The binder covers a mostly helical surface of the Plasmodium calcium uniporter protein, where leucine, isoleucine and methionine side chains lie among lysines, glutamates and asparagines. It is a 68-residue minibinder of two helices joined by a loop. All structures and effects on binding described here come from computation, not measurement.

Target sequence, possibly one domain of the protein: MKKISLHNILTNKYNVNYIPKKFFSEHTIIDHIRKVKNKLDRGSLYLLQESINNNHQFIKEEKKVKFQKVINELNNLLTHKSYLMEEKIKILNQHNSKGYKNKEFIGLFLTGFFIAIGSISHSIFYLVSVYGIYILHKASKENNSMIYVEKKLNENKNKLLKNKKNVEDLLTLLENDLITTK

Starting binder: WHLSPGEIMAAMARMAIRMAIGFLQRLLALYQRQLREREDENGDAAEQIRAMIRQTQRRIREARALLA

The two are predicted to dock like this:
């Protein structure tokens, strides 16, 4: 029966005169391709795959296999994006736990301890002077660690940009195949 | 006239705390930049970065309270 043609008409517009079903089904898929280009996530990719499945009878048999391969690769790219986001969190967590905790602990402890013994004299003066130099040395190490973290984050960002480019290239390939139906 | 040993130790402790605040401010800026540059605005990664921002802001407030 013609359930798919009615679904395409209801989905795409009102006031539509008779228009070839192939034109409607390609337009619907292209709209979802552009939505995935704007925002790659599980939902937009699911809607794209659902749009292809609902209009599969208007797609040539040889192109069905190609479209499924593109959808599978897009799912792989989404999984890889999730991995890169987890990697970013690991990089941020490693820096947060090591350099900062030592500095914060030393600062808070020194202040509380110094207030508690504020009347104690000369030997503490020499210890605080040496400890001050040590704190300054640790601050320099933390600054170098921050440079390393920024380098790793920039490498992660470049991998995410490549992933986004690969997604855009696959979607453009899919869109061009639909437009050039010869 | 000389500063007492207690006054010198208090000055060094305050300097160490100011250095810690400076480091925390740089770390906060890093987290905020990463949140602005991410492509998954509402994902689990974004929430974890927001948690890191809240923790860093809290630690800055605590350190500033020690200077007051």
């Amino acid at each position: 029966m013609k359930k798919i043609s009615l679904h395409n008409i209801l989905t795409n517009k009102y006031n539509v005169n008779y228009i070839p079903k192939k034109f409607f089904s390609e337009h619907t898929i292209i709209d979802h391709i552009r939505k995935v280009k704007n925002k790659l996530d599980r939902g937009s990719l699911y809607l794209l795959q659902e749009s292809i499945n609902n209009n599969h009878q208007f797609i040539k048999e040889e192109k069905k296999v190609k479209f499924q391969k593109v959808i599978n690769e897009l799912n792989n790219l989404l999984t890889h994006k999730s991995y890169l986001m987890e990697e970013k969190i690991k990089i941020l967590n490693q820096h947060n736990s090591k350099g900062y905790k030592n500095k914060e602990f030393i600062g808070l402890f020194l202040t509380g301890f110094f207030i508690a013994i504020g009347s104690i004299s000369h030997s503490i003066f020499y210890l605080v002077s040496v400890y001050g130099i040590y704190i300054l040395h640790k601050a320099s190490k933390e600054n170098n660690s921050m440079i390393y973290v920024e380098k790793k984050l920039n490498e992660n960002k470049n991998k995410l940009l490549k992933n986004k480019k690969n997604v855009e290239d696959l979607l453009t390939l899919l869109e061009n195949d639909l437009i050039t139906t010869k | 006239w000389h500063l007492s040993p207690g006054e010198i130790m208090a000055a060094m402790a305050r300097m160490a705390i100011r250095m810690a605040i400076g480091f925390l401010q740089r770390l906060l800026a890093l987290y905020q930049r990463q949140l602005r540059e991410r492509e998954d605005e509402n994902g689990d990664a974004a929430e974890q970065i927001r948690a890191m921002i809240r923790q860093t802001q809290r630690r800055i407030r605590e350190a500033r309270a020690l200077l007051a």

Each round makes substitutions in the template, meaning the best design so far, and is judged against it.

## Round 1: R26L+E62K

The prediction is that R26L+E62K weakens binding greatly. In the template, binder Arg26 on helix 1 only grazes target Asn143 and Met146, while Glu62 on helix 2 has no consistent partner. The variant cannot be placed reliably on the target and is dropped. These sparse contacts do not explain so large a loss, and neither substitution can be blamed alone.

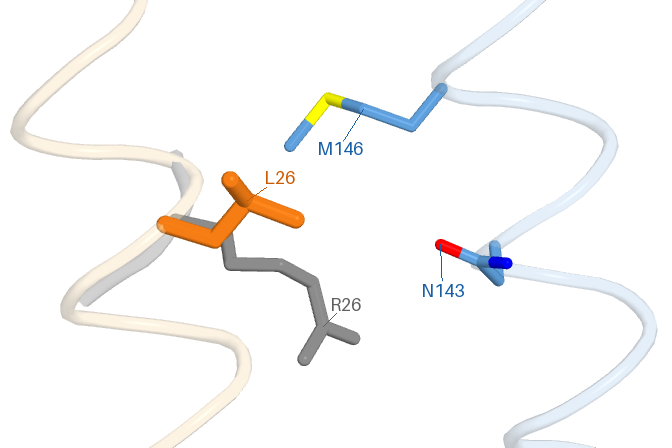
R26L overlaid on the template's pose near target Asn143 and Met146, with the old side chain gray, the new one orange and target residues blue. Throughout, dashed lines are the polar contacts of just the one model drawn; the description keeps to bonds found in a majority of the models.

## Round 2: R59F

The R59F mutant looks like a step backward in predicted binding. Binder Arg59, on helix 2, lies against target Glu104 and forms a salt bridge with it. With phenylalanine, no dependable binding mode emerges, perhaps because a nonpolar ring suits this charged patch poorly. Arg59 stays.

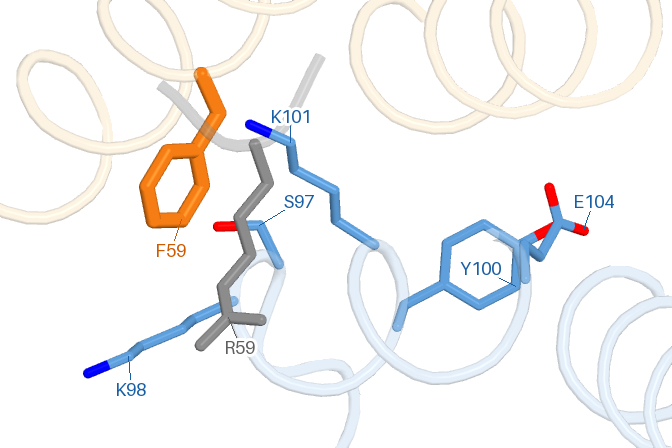
R59F with target Lys98, Tyr100, Lys101 and Glu104.

## Round 3: Q48W

As for Q48W, the binder ends up binding far worse in the prediction. Binder Gln48, on helix 2, rests on target Ile89, whereas the tryptophan variant has no well-defined placement. The bulky indole may not fit where the helices meet. The template is unchanged.

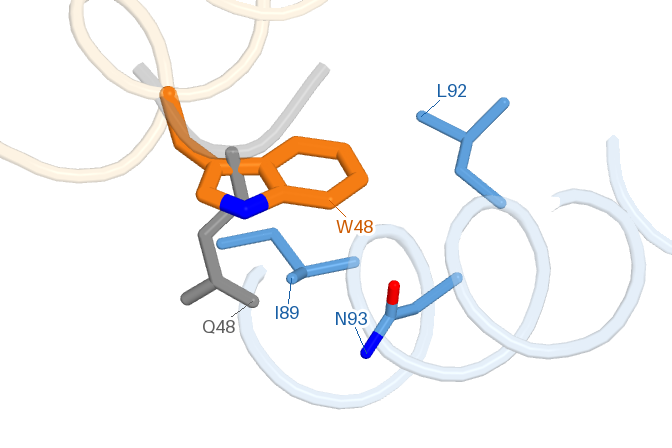
Q48W with target Ile89, Leu92 and Asn93.

## Round 4: E39W+R59E

Here E39W+R59E is examined, and predicted binding is essentially unaffected. On helix 1, binder Glu39 only brushes target Lys81, Met85 and Leu160, while Trp39 packs against the last two. Binder position 59 trades its salt bridge with target Glu104 for one with Lys101, and the binder shifts, bringing its Leu30 against target Glu150.

The patch seems to offer a partner for either charge at position 59, though the two substitutions could be offsetting each other. Neither is kept.

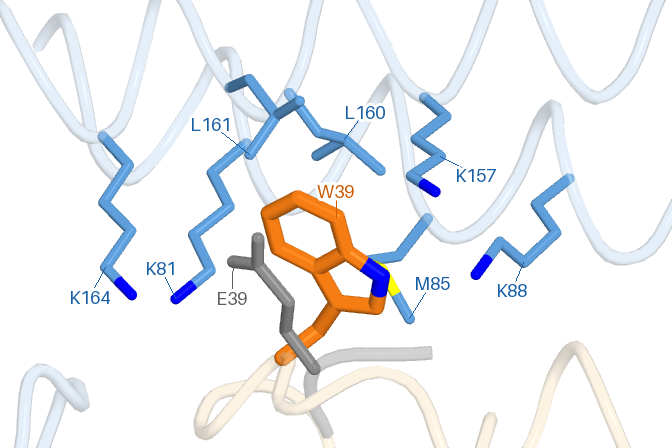
E39W with target Lys81, Met85 and Leu160.

## Round 5: F23K

The expectation is that F23K leaves binding about unchanged. Binder Phe23, on helix 1, sits against target His95, Tyr100 and Glu142, and lysine retains only Tyr100. The binder repositions, and its Glu39 gains a salt bridge with target Lys164, which may make up for the lost packing. The template keeps Phe23.

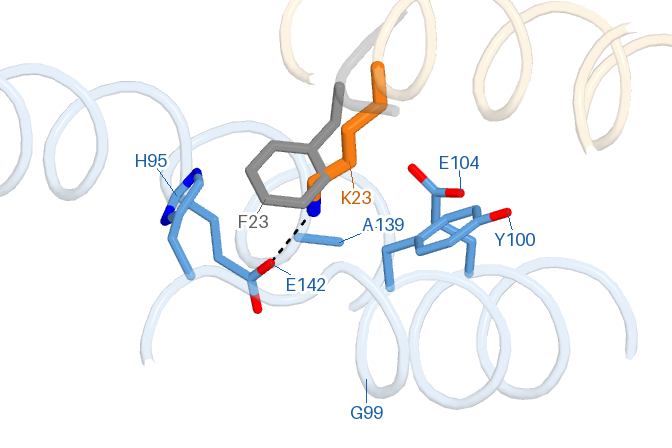
F23K with target His95, Tyr100 and Glu142.

## Round 6: A16H

The A16H mutant looks like an improvement in modelled binding. Binder Ala16, on helix 1, makes no lasting contact, but histidine reaches target Leu108 and Ile135. The pose adjusts, adding packing of binder Met12 on target Tyr131, Met19 on Ile135 and Arg26 on Met146. The ring probably fills space that a methyl group cannot, helping more of helix 1 settle onto the target. A16H enters the template.

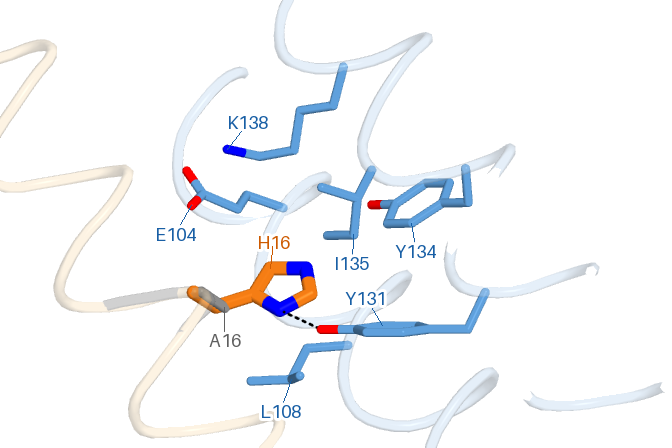
A16H, with the earlier binder overlaid on the new pose, near target Leu108, Tyr131 and Ile135.

## Round 7: P5L+L30D

With P5L+L30D, the binder is predicted to end up binding far worse. On helix 1, binder Pro5 hardly reaches target Ser119, while Leu30 nestles among target Leu92, Met146 and Leu153. The variant finds no convincing fit and is discarded. Burying a carboxylate in that hydrophobic cluster is the likely cost, although P5L may contribute.

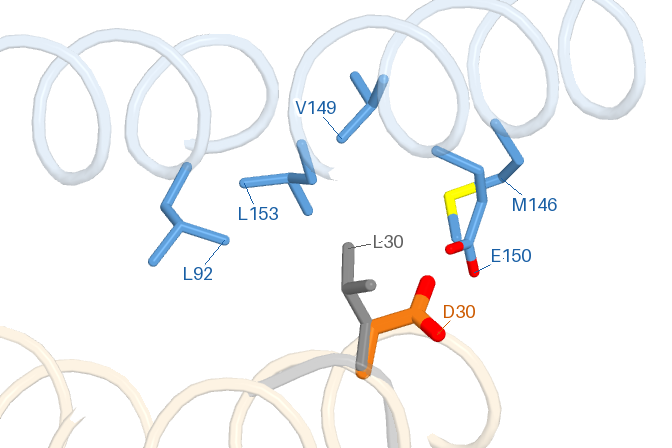
L30D overlaid on the template's pose near target Leu92, Met146 and Leu153.

## Round 8: F23Y+Q55D

This round examines F23Y+Q55D, which diminishes computed binding. Binder Phe23 now contacts target His95, Glu142 and Met146. Tyrosine keeps the first two, exchanges Met146 for Tyr100 and hydrogen-bonds to His95. On helix 2, position 55 only skims target Asn96 as either glutamine or aspartate.

Binder Arg59 gains a hydrogen bond to target Asn96, but binder Leu30 also loses Met146. The lost packing on this methionine may outweigh the new hydrogen bonds, with neither substitution's share known. The pair is set aside.

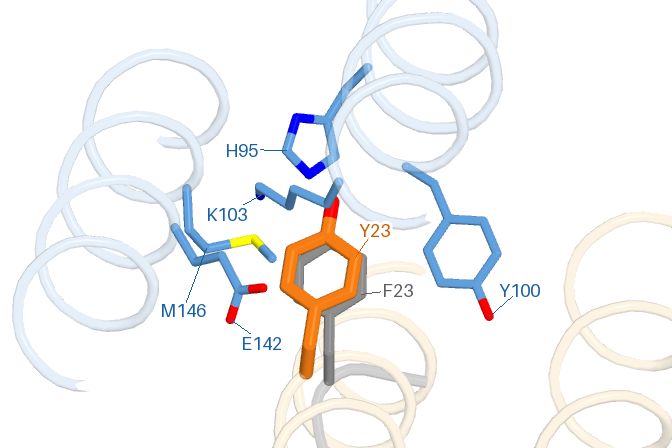
F23Y with target His95, Tyr100, Glu142 and Met146.

## Round 9: Q34M+E41S

The forecast is that Q34M+E41S weakens binding sharply. Binder Gln34, on helix 1, hydrogen-bonds to target Lys88 and packs against Lys88, Leu92 and Leu153. At the end of that helix, Glu41 lightly touches target Lys39 and Lys81. The variant's placement is uncertain. Losing the amide, or a negative charge near the lysines, could be responsible. Both original residues stay.

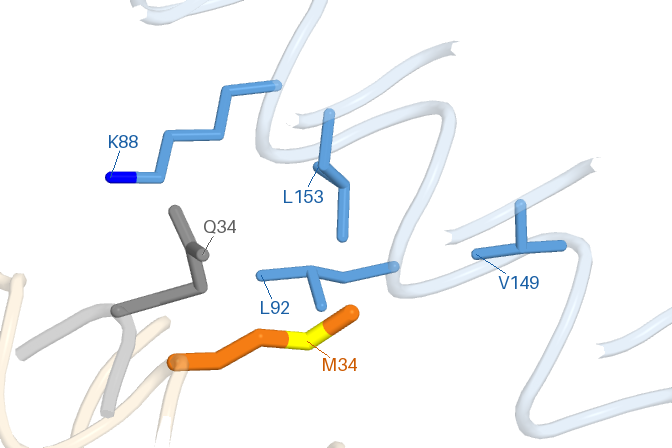
Q34M with target Lys88, Leu92, Val149 and Leu153.

## Round 10: L27D+N42D

The L27D+N42D mutant looks like a step forward in predicted binding. Binder Leu27, on helix 1, leans on target His95, and aspartate hydrogen-bonds to it instead, despite lying near the like charge of target Glu142. Loop position 42 has no stable contact before or after.

As the binder moves, its Phe23 gains target Ala139, and its Tyr31 gives up a hydrogen bond to the target's Leu92 backbone for packing and a hydrogen bond with Asn96. The contacts suggest that Asp27 matters more, but it is not tested alone. Both substitutions are carried forward.

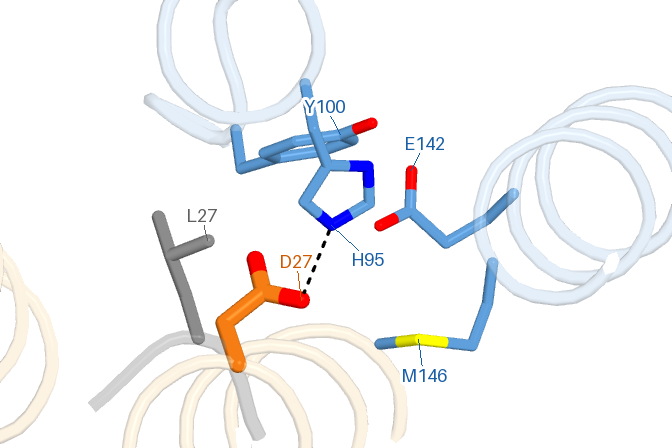
L27D with target His95, Tyr100, Glu142 and Met146.

## Round 11: R59K

As for R59K, the binder is expected to bind about as well as before. In this template, binder Arg59 lies against target Lys101, another positive charge. Lysine makes no persistent contact, so lost packing and relieved repulsion may roughly cancel. Elsewhere, binder Arg38 comes near the like-charged target Lys88. The substitution is not adopted.

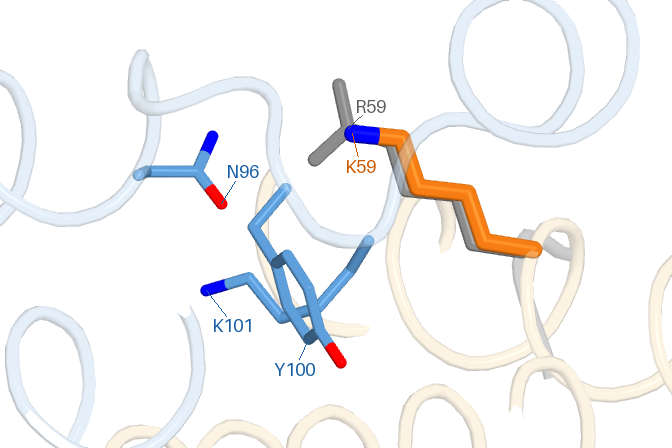
R59K with target Asn96, Tyr100 and Lys101.

## Round 12: F23D+R26F

Here F23D+R26F is tested, and modelled binding is greatly diminished. Binder Phe23 covers target Ala139 and Glu142. Binder Arg26 now hydrogen-bonds to target Asn143 and the Glu142 backbone while resting on Met146. No trustworthy complex is obtained for the variant. Aspartate may repel Glu142, and phenylalanine cannot replace arginine's hydrogen bonds, so either could do harm. The template stands.

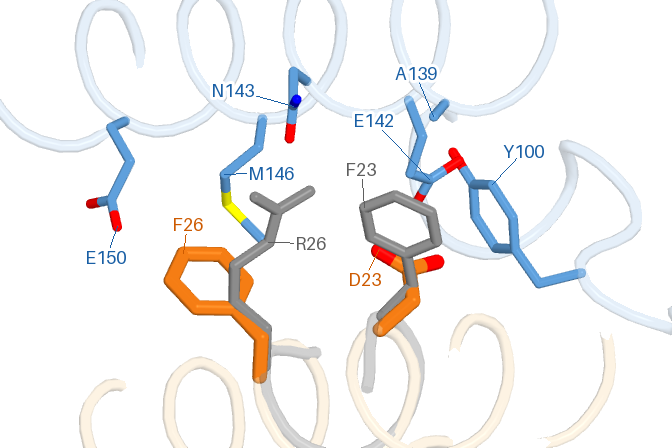
F23D+R26F overlaid on the template's pose near target Ala139, Glu142, Asn143 and Met146.

## Round 13: R26E

The prediction is that R26E weakens binding severely. Changing binder Arg26 alone is enough to leave the complex poorly defined. Glutamate cannot donate the hydrogen bonds that arginine offers to target Asn143 and the Glu142 backbone, and it adds negative charge near Glu142. A need for a long donor here would also fit the leucine and phenylalanine variants. Arg26 is retained.

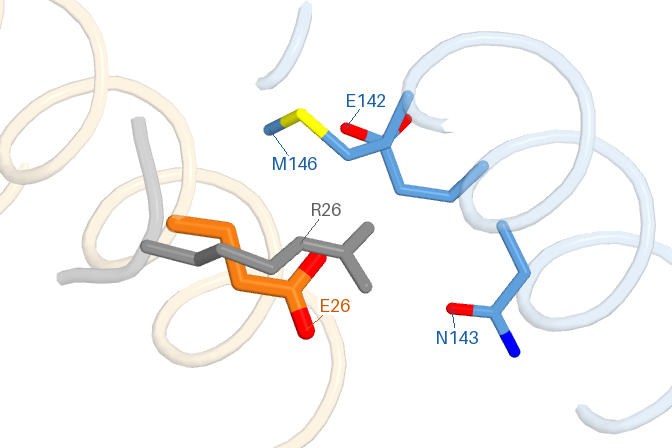
R26E overlaid on the template's pose near target Glu142, Asn143 and Met146.

## Round 14: A45Y

The A45Y mutant looks like a wash for computed binding. Binder Ala45, on helix 2, touches target Ile89. Tyrosine instead lies on target Met85 and Glu86 and hydrogen-bonds to the Ser82 backbone.

Binder Ala20 and Leu66 gain target Phe105, binder Glu62 hydrogen-bonds to target Asn102, and binder Asp27 is no longer close to target Glu142. However, binder Gln34 loses its packing and backbone hydrogen bond with target Lys88. The added contacts bring no clear net benefit, and Ala45 stays.

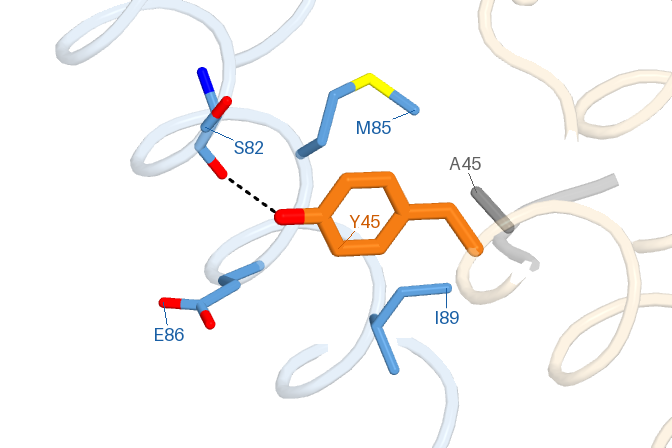
A45Y with target Ser82, Met85, Glu86 and Ile89.

## Round 15: R38T

With R38T, the binder ends up binding better in the model. Binder Arg38, late in helix 1, packs against target Met85. Threonine preserves that contact and adds a hydrogen bond to target Lys88, so a small neutral side chain plausibly suits this lysine-rich area better than a positive one.

Binder Glu37 gains packing on target Lys157, and binder Glu41 gains a salt bridge and a backbone hydrogen bond with target Lys81. In exchange, binder Asp40 loses its salt bridge with Lys81, and Gln34 lets go of Lys88. R38T joins the template.

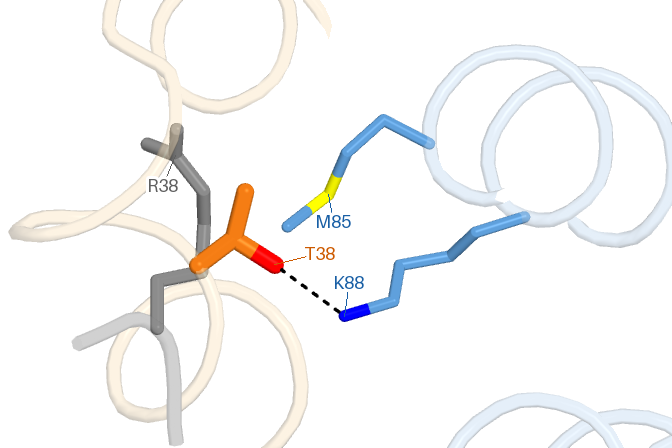
R38T with target Met85 and Lys88.

## Round 16: Q34W

Here Q34W is examined, and predicted binding is diminished. Binder Gln34 spans target Leu92 and Leu153. Tryptophan keeps Leu153 but leaves Leu92 for Asn154 and Lys157. Binder Leu30 loses target Leu153, although binder Tyr31 gains a hydrogen bond to the target's Asn96 backbone. The large ring appears to disturb the central packing, and it is not kept.

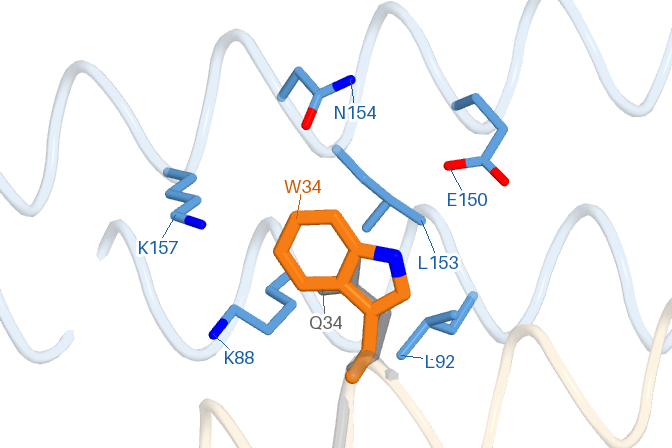
Q34W with target Leu92, Leu153, Asn154 and Lys157.

## The resulting design

The best design overall carries A16H+L27D+R38T+N42D. It ranks far above the start in predicted binding, and its interface is modelled with confidence.

Its sequence: WHLSPGEIMAAMARMHIRMAIGFLQRDLALYQRQLRETEDEDGDAAEQIRAMIRQTQRRIREARALLA

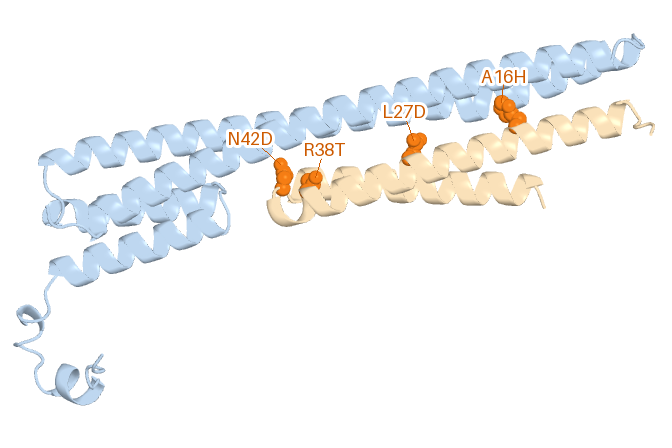
The whole final complex, with the target pale blue, the binder pale orange and the side chains of A16H+L27D+R38T+N42D as orange spheres.

## What this target wants

The predictions favor an interface carried mainly by binder helix 1. At its center, hydrophobic Leu30 meets target Leu92, Met146 and Leu153, flanked by binder Tyr31 and a modestly sized Gln34. Position 26 favors arginine, which both hydrogen-bonds to target Asn143 and lies on Met146. Toward the binder's N-terminus, histidine is preferred to alanine at 16, where it packs on target Ile135 and, in the final design, hydrogen-bonds to Tyr131. Binder Ile8, Met9, Met12 and Met19 extend the nonpolar contact, and on helix 2, Ala45, Gln48, Ile49 and Met52 cover target Ile89 and Leu92.

Around this core, the models favor matched polar partners. Binder Thr38 pairs with target Lys88, and binder Asp27, tested only alongside N42D, pairs with target His95. Binder Arg33, Glu37 and Glu41 form salt bridges with target Glu150, Lys157 and Lys81, respectively. Lysine at binder position 23 or 59 and tyrosine at 45 are tolerated without clear gain.

The predictions argue against glutamate at binder position 26, tryptophan at 34 or 48, and phenylalanine at 59. Paired substitutions suggest, less directly, avoiding a negative charge at 30, nonpolar residues at 26, and new hydrogen bonds that come at the expense of packing on target Met146.